# Nanobody substitutions at the IpgC interface

IpgC is a type III secretion chaperone from Shigella flexneri. The site examined here was a mostly helical surface mixing aromatic and acidic side chains.

Target sequence: MSLNITENESISTAVIDAINSGATLKDINAIPDDMMDDIYSYAYDFYNKGRIEEAEVFFRFLCIYDFYNVDYIMGLAAIYQIKEQFQQAADLYAVAFALGKNDYTPVFHTGQCQLRLKAPLKAKECFELVIQHSNDEKLKIKAQSYLDAIQDIKE

Starting nanobody sequence: QVQLVESGGGLVQAGGSLRLSCAASGLTLGYYTIAWFRRAPGKEREFVAAIDGDGGTTYYADSVKGRFTISRDHAKNTVSLQMNSLRPEDTAVYYCAARFAGPHPNVIIDGRYRYWGQGTRVTVSA

Structure prediction before any mutation:
Amino acid sequence: MSLNITENESISTAVIDAINSGATLKDINAIPDDMMDDIYSYAYDFYNKGRIEEAEVFFRFLCIYDFYNVDYIMGLAAIYQIKEQFQQAADLYAVAFALGKNDYTPVFHTGQCQLRLKAPLKAKECFELVIQHSNDEKLKIKAQSYLDAIQDIKE
Amino acid sequence: QVQLVESGGGLVQAGGSLRLSCAASGLTLGYYTIAWFRRAPGKEREFVAAIDGDGGTTYYADSVKGRFTISRDHAKNTVSLQMNSLRPEDTAVYYCAARFAGPHPNVIIDGRYRYWGQGTRVTVSA
Repeated sequence: MSLNITENESISTAVIDAINSGATLKDINAIPDDMMDDIYSYAYDFYNKGRIEEAEVFFRFLCIYDFYNVDYIMGLAAIYQIKEQFQQAADLYAVAFALGKNDYTPVFHTGQCQLRLKAPLKAKECFELVIQHSNDEKLKIKAQSYLDAIQDIKE
Repeated sequence: QVQLVESGGGLVQAGGSLRLSCAASGLTLGYYTIAWFRRAPGKEREFVAAIDGDGGTTYYADSVKGRFTISRDHAKNTVSLQMNSLRPEDTAVYYCAARFAGPHPNVIIDGRYRYWGQGTRVTVSA
């Protein structure tokens, strides 16, 4: 491990040092992969049961641990969207899209968030991008439904 | 530890059928998305089908819709791919892969799958 954390060191100091060196907390204080998988499974189980506050705690930890993991980011974005923290959700979906390999699912959900933020033109752009570029036909059908509804809002 | 072992590959005539099986250990199917990917000689790995851990939703590549069926058996902890009306273009090594189920999954992105089997070969002759 190129960076060491002792028991008495501040977690915030270790994170700052990792960011400055381009490392994640995973690089500094590696938790076994199977333990991280278990933590993710608990977080997702809480999410599925509607226990959103518990799920948030776990997904926040997962994102701090490895903020390059798209699954962790998507999980936290979905939680913020459910909690109606739409700007924070949109920001995380943008990160997920940047890290994703041409996955337009985060763009679709950004569009949903932009509608709730009363930004229908931004939402329209999101849904149009999904229709133009996504390889997920179910997602494109959903995006078209939103576009139709936005047009109905105009005069 | 998660392990995935494919079986059921072989040689089959065009128009025929095969059933692939993926035996999973070290995971609970309800918490994972299980997918089949395939790689034809000289080509990139491509998505075939997936079954989502959340609700068991199924997904299929356009090239296999109506011909292939993915299913799972929680008691045996296996995922199967029934392949009907096989074509020579279906010739490939087929891989079983697993990723965590999650909110808003895009199941076709192979880089999101953490665990992979070693593959089983399917050859479809004219």

All structures and binding changes were computed, and none was confirmed by measurement. Numbering is sequential along each chain, without an antibody scheme. Residues belong to the nanobody unless assigned to the target.

The starting design relied on its third hypervariable loop, CDR3. F100, A101, P103 and H104 lay against the helices, while R99, R112 and R114 formed salt bridges with target aspartates. Each trial modified the incumbent, the best design up to that point.

## Trial 1: D to G at position 54, R to K at position 114

Computed binding stayed about level, and the starting design remained the incumbent. In CDR2, position 54 only grazed the target with either residue. K114 preserved the salt bridge to target D37, suggesting that either positive side chain could serve there.

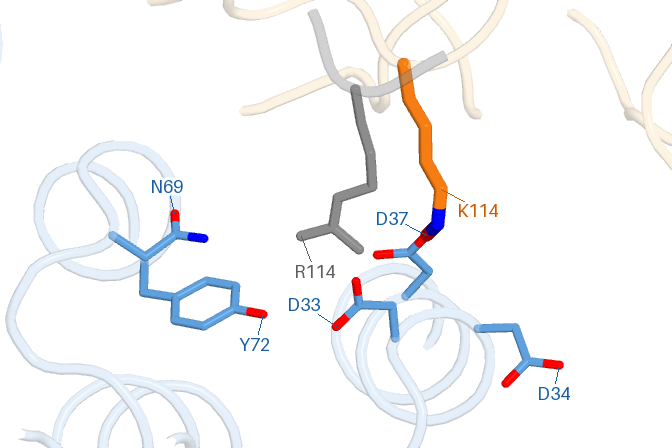
R to K at position 114, with the old side chain in gray, the new in orange, and target residues including D34 and D37 in blue. In every panel, a dashed line is a polar contact in that particular model; the text goes by what most predictions agree on, which may be fewer bonds.

## Trial 2: D to V at position 54, I to S at position 108

This variant was a poorer predicted binder. I108 had rested against target N135, whereas D54 had contributed little contact. The smaller, polar serine may have given up that packing, but no reliable pose was available to show it.

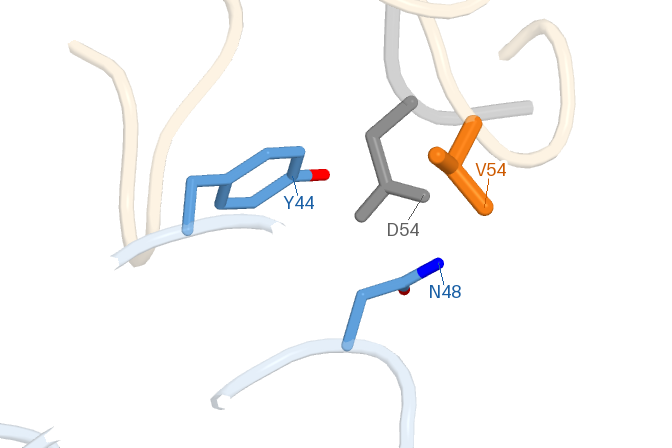
D to V at position 54, with target Y44 and N48.

## Trial 3: G to L at position 102, R to H at position 112

Computed binding went down. G102 had skimmed target Y40 and Y44, and R112 had paired with target D71 and D103. Mostly neutral histidine would replace that charge poorly, although the new pose was uncertain and leucine could also have been responsible.

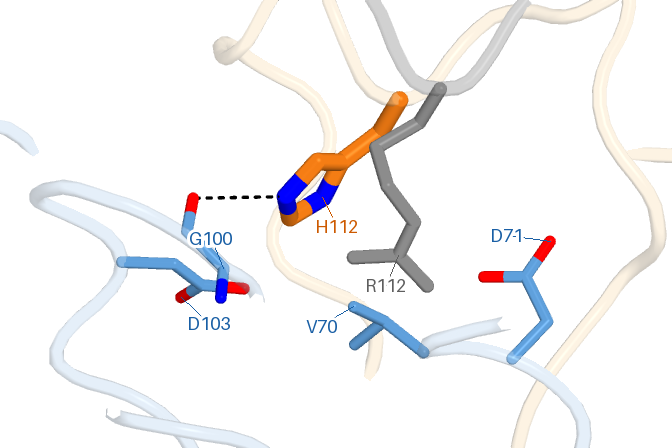
R to H at position 112, with target V70, D71 and D103.

## Trial 4: H to N at position 104, I to A at position 109, R to Y at position 112

The result was a predicted loss. H104 had nestled among target M74, A78, Y93 and H109, hydrogen bonding to Y93 and H109, while I109 had leaned on target D103. The variant could not be placed confidently; reduced packing and the missing charge at 112 were both plausible causes.

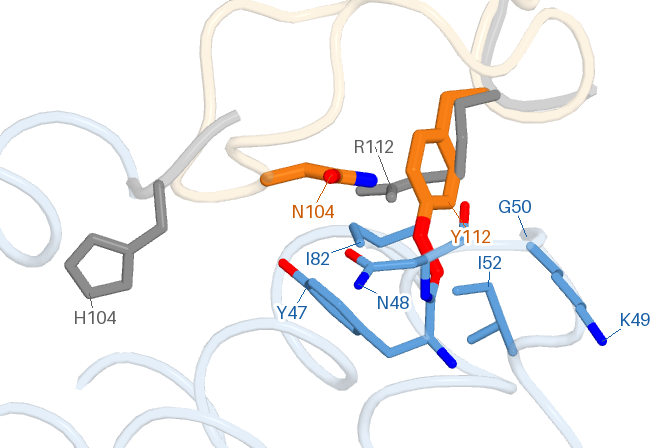
R to Y at position 112 and H to N at position 104, with the old binder overlaid on the new pose near target Y47, N48 and I82.

## Trial 5: Y to R at position 31, H to Y at position 104

The design roughly tied with the incumbent by the score and was not kept. In CDR1, R31 turned a marginal contact with target S41 into a hydrogen bond. Y104 occupied the histidine's pocket and reached target T105, but lacked the hydrogen bonds to target Y93 and H109. Gains and losses may have cancelled.

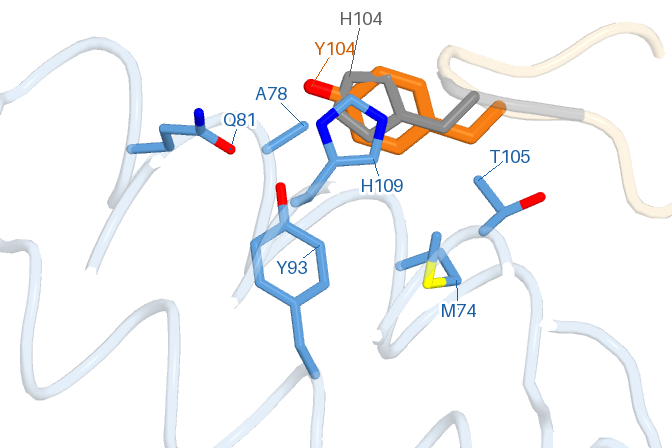
H to Y at position 104, with target M74, Y93, T105 and H109.

## Trial 6: G to Y at position 102, I to L at position 108, Y to N at position 115

This combination was expected to be a weaker binder. G102 and Y115 had made only glancing contacts, and I108 had packed against target N135. A bulky ring in place of glycine might have disturbed the loop, but without a dependable pose the cause stayed unresolved.

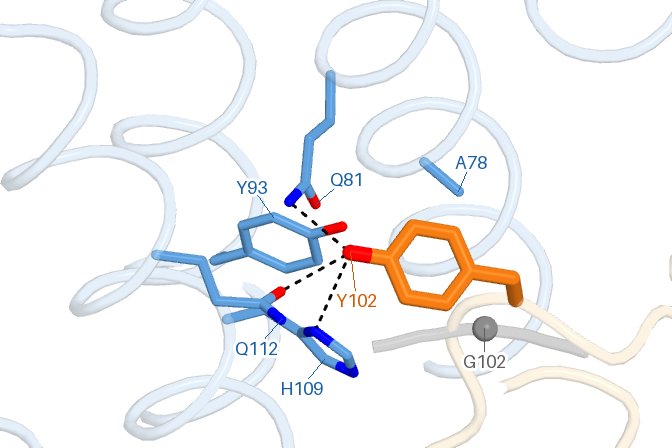
G to Y at position 102, with the old binder overlaid on the new pose near target A78, Y93 and H109.

## Trial 7: F to N at position 100, P to M at position 103, I to W at position 109

Predicted binding hardly moved, so the incumbent stood. N100 added a hydrogen bond to target S41, M103 reached target F59 and M74, and W109 met target K101 instead of target D103. The pose shifted, and H104 lost its packing against target M74 and A78 and its hydrogen bond to target Y93, perhaps offsetting the new contacts.

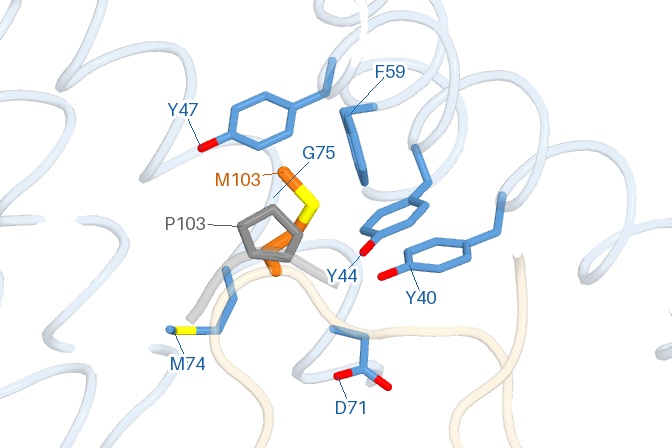
P to M at position 103, with target Y44, Y47, F59 and M74.

## Trial 8: Y to E at position 31, N to R at position 106, Y to S at position 115

The variant was inferior by the score. N106 had hydrogen bonded to target D103, while both tyrosines had been peripheral. The new pose was unreliable, but arginine may have been too long for that spot, or glutamate unsuited to an acidic surface.

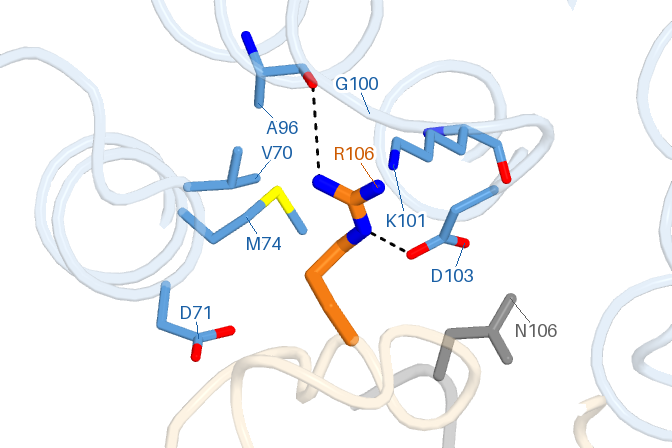
N to R at position 106, with target D71, K101 and D103.

## Trial 9: I to N at position 108, G to E at position 111

Computed binding fell. The substitutions made the side chain facing target N135 polar and added negative charge where G111 had made no lasting contact. Either could have hurt, and the modelled complex was too uncertain to distinguish them.

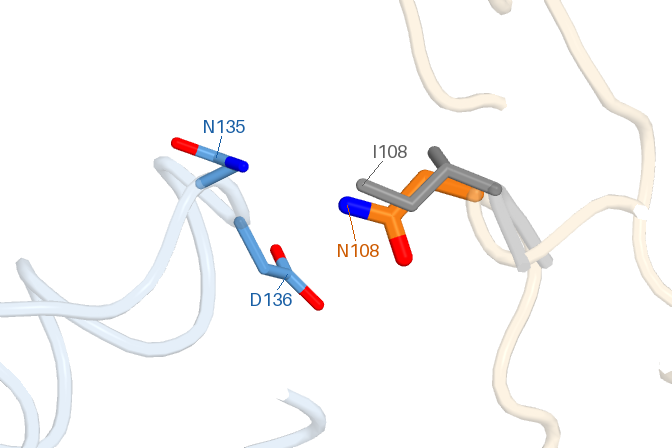
I to N at position 108, with target N135 and D136.

## Trial 10: Y to R at position 31, F to L at position 100, A to L at position 101

These substitutions brought a large predicted gain, and the variant became the incumbent. R31 hydrogen bonded to target S41, L100 retained the packing against target D37 and Y40, and L101 stayed against target Y44 while losing the backbone hydrogen bond to target Y40. Nearby, P103 exchanged target A78 for target F59.

The leucines may have fitted the aromatic surface better, since R31 had also appeared in trial 5 without a net gain. No substitution was isolated, however, and the contacts did not fully explain the size of the effect.

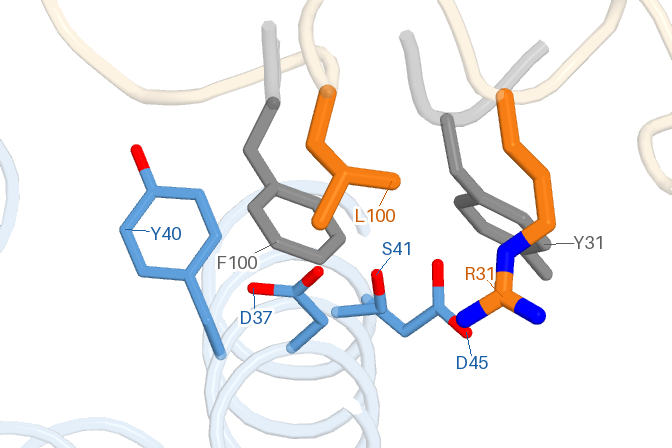
F to L at position 100 and Y to R at position 31, with target D37, Y40, S41 and D45.

## Trial 11: P to V at position 103, I to V at position 108

A slightly better predicted binder resulted, and both valines were carried forward. V103 kept the packing against target Y44, Y47, F59 and G75 and added a backbone hydrogen bond to target Y40. Replacing proline frees a backbone NH and relaxes the chain, which may have allowed that bond. V108 still lay against target N135.

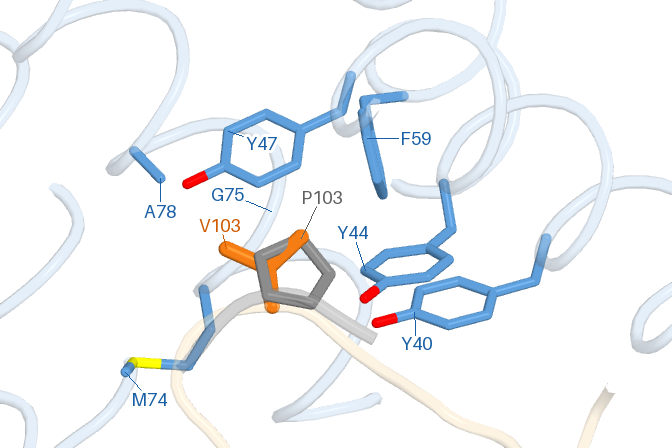
P to V at position 103, with target Y40, Y44, Y47 and F59.

## Trial 12: H to T at position 104, V to N at position 108, R to Y at position 114

Computed binding dropped sharply. Of the histidine's contacts, T104 retained only packing against target H109. N108 scarcely reached target N135, and Y114 traded the salt bridge with target D37 for a hydrogen bond to target D33. Weakening several anchors together probably accounted for the drop.

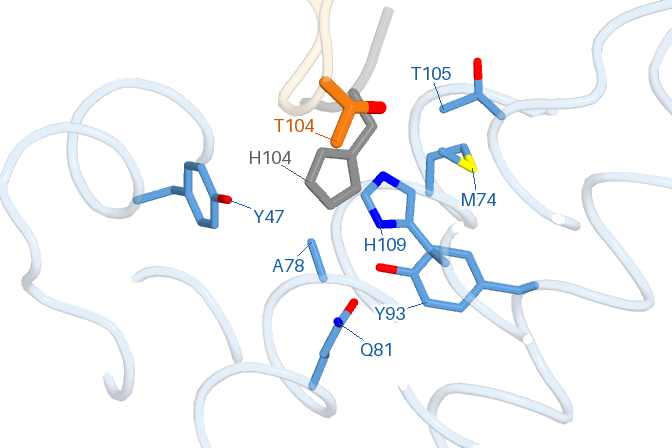
H to T at position 104, with target M74, A78, Y93 and H109.

## Trial 13: L to H at position 100, H to I at position 104

The pair gave a poorer predicted binder. H100 packed against target Y40 rather than target D37. I104 touched the same pocket residues as histidine but could not hydrogen bond to target Y93 or H109. Hydrophobic filling may have been insufficient, although R31 and V103 also lost their hydrogen bonds.

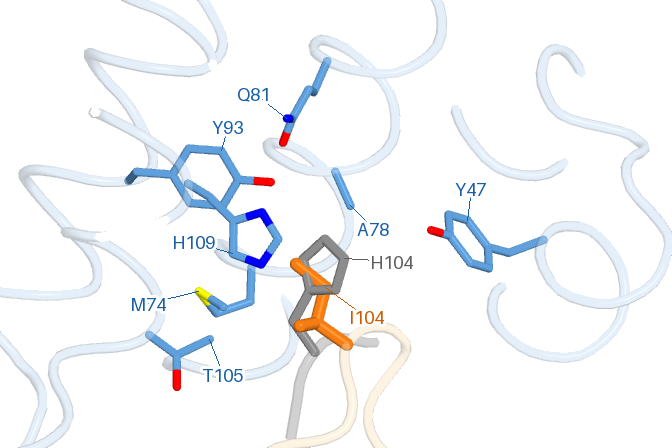
H to I at position 104, with target M74, A78, Y93 and H109.

## Trial 14: D to T at position 54, G to K at position 102, R to K at position 114

Slightly superior by the score, this variant replaced the incumbent. Where glycine had made little contact, K102 lay along target Y40 and formed a salt bridge with target D71, which R112 no longer engaged. K114 paired with target D34 as well as D37, and T54 remained peripheral. The exchange of partners at target D71 may have kept the gain small.

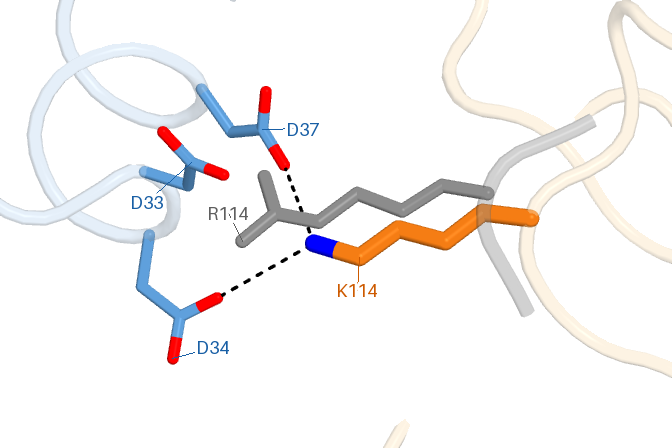
R to K at position 114, with target D33, D34 and D37.

## The resulting design

The best design combined the substitutions of trials 10, 11 and 14 and was expected to be a far stronger binder than the start.

Final sequence: QVQLVESGGGLVQAGGSLRLSCAASGLTLGRYTIAWFRRAPGKEREFVAAIDGTGGTTYYADSVKGRFTISRDHAKNTVSLQMNSLRPEDTAVYYCAARLLKVHPNVVIDGRYKYWGQGTRVTVSA

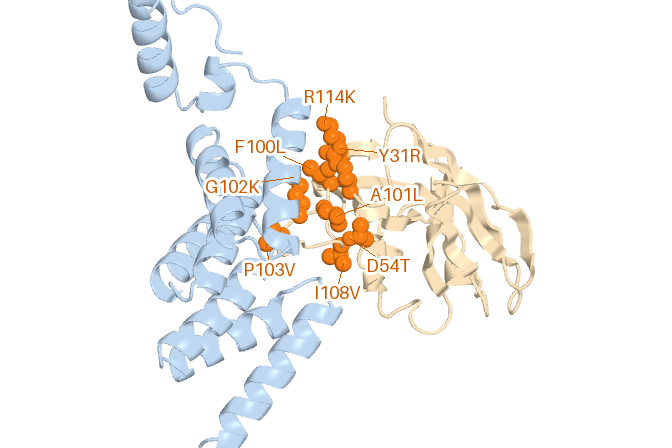
The final complex, with the target in pale blue, the nanobody in pale orange, and side chains differing from the start as orange spheres.

## What the predictions favored against IpgC

Because substitutions were always tested in groups, these preferences are inferences. CDR3 carried the interface, and the predictions favored aliphatic side chains at 100, 101 and 103 against the aromatic patch of target Y40, Y44, Y47 and F59. Histidine suited 104 by combining packing with hydrogen bonds to target Y93 and H109; tyrosine appeared tolerable.

Around that core, positive side chains at 31, 99, 102, 112 and 114 complemented target D34, D37, D38, D71 and D103. N106 supplied hydrogen bonds to the target's loops, supported by valine or isoleucine at 108 and isoleucine at 109.

The choices to avoid, each seen only in poorer predicted binders, were asparagine, threonine or isoleucine at 104; serine, asparagine or leucine at 108; leucine or tyrosine at 102; and removal of the positive charge at 112 or 114.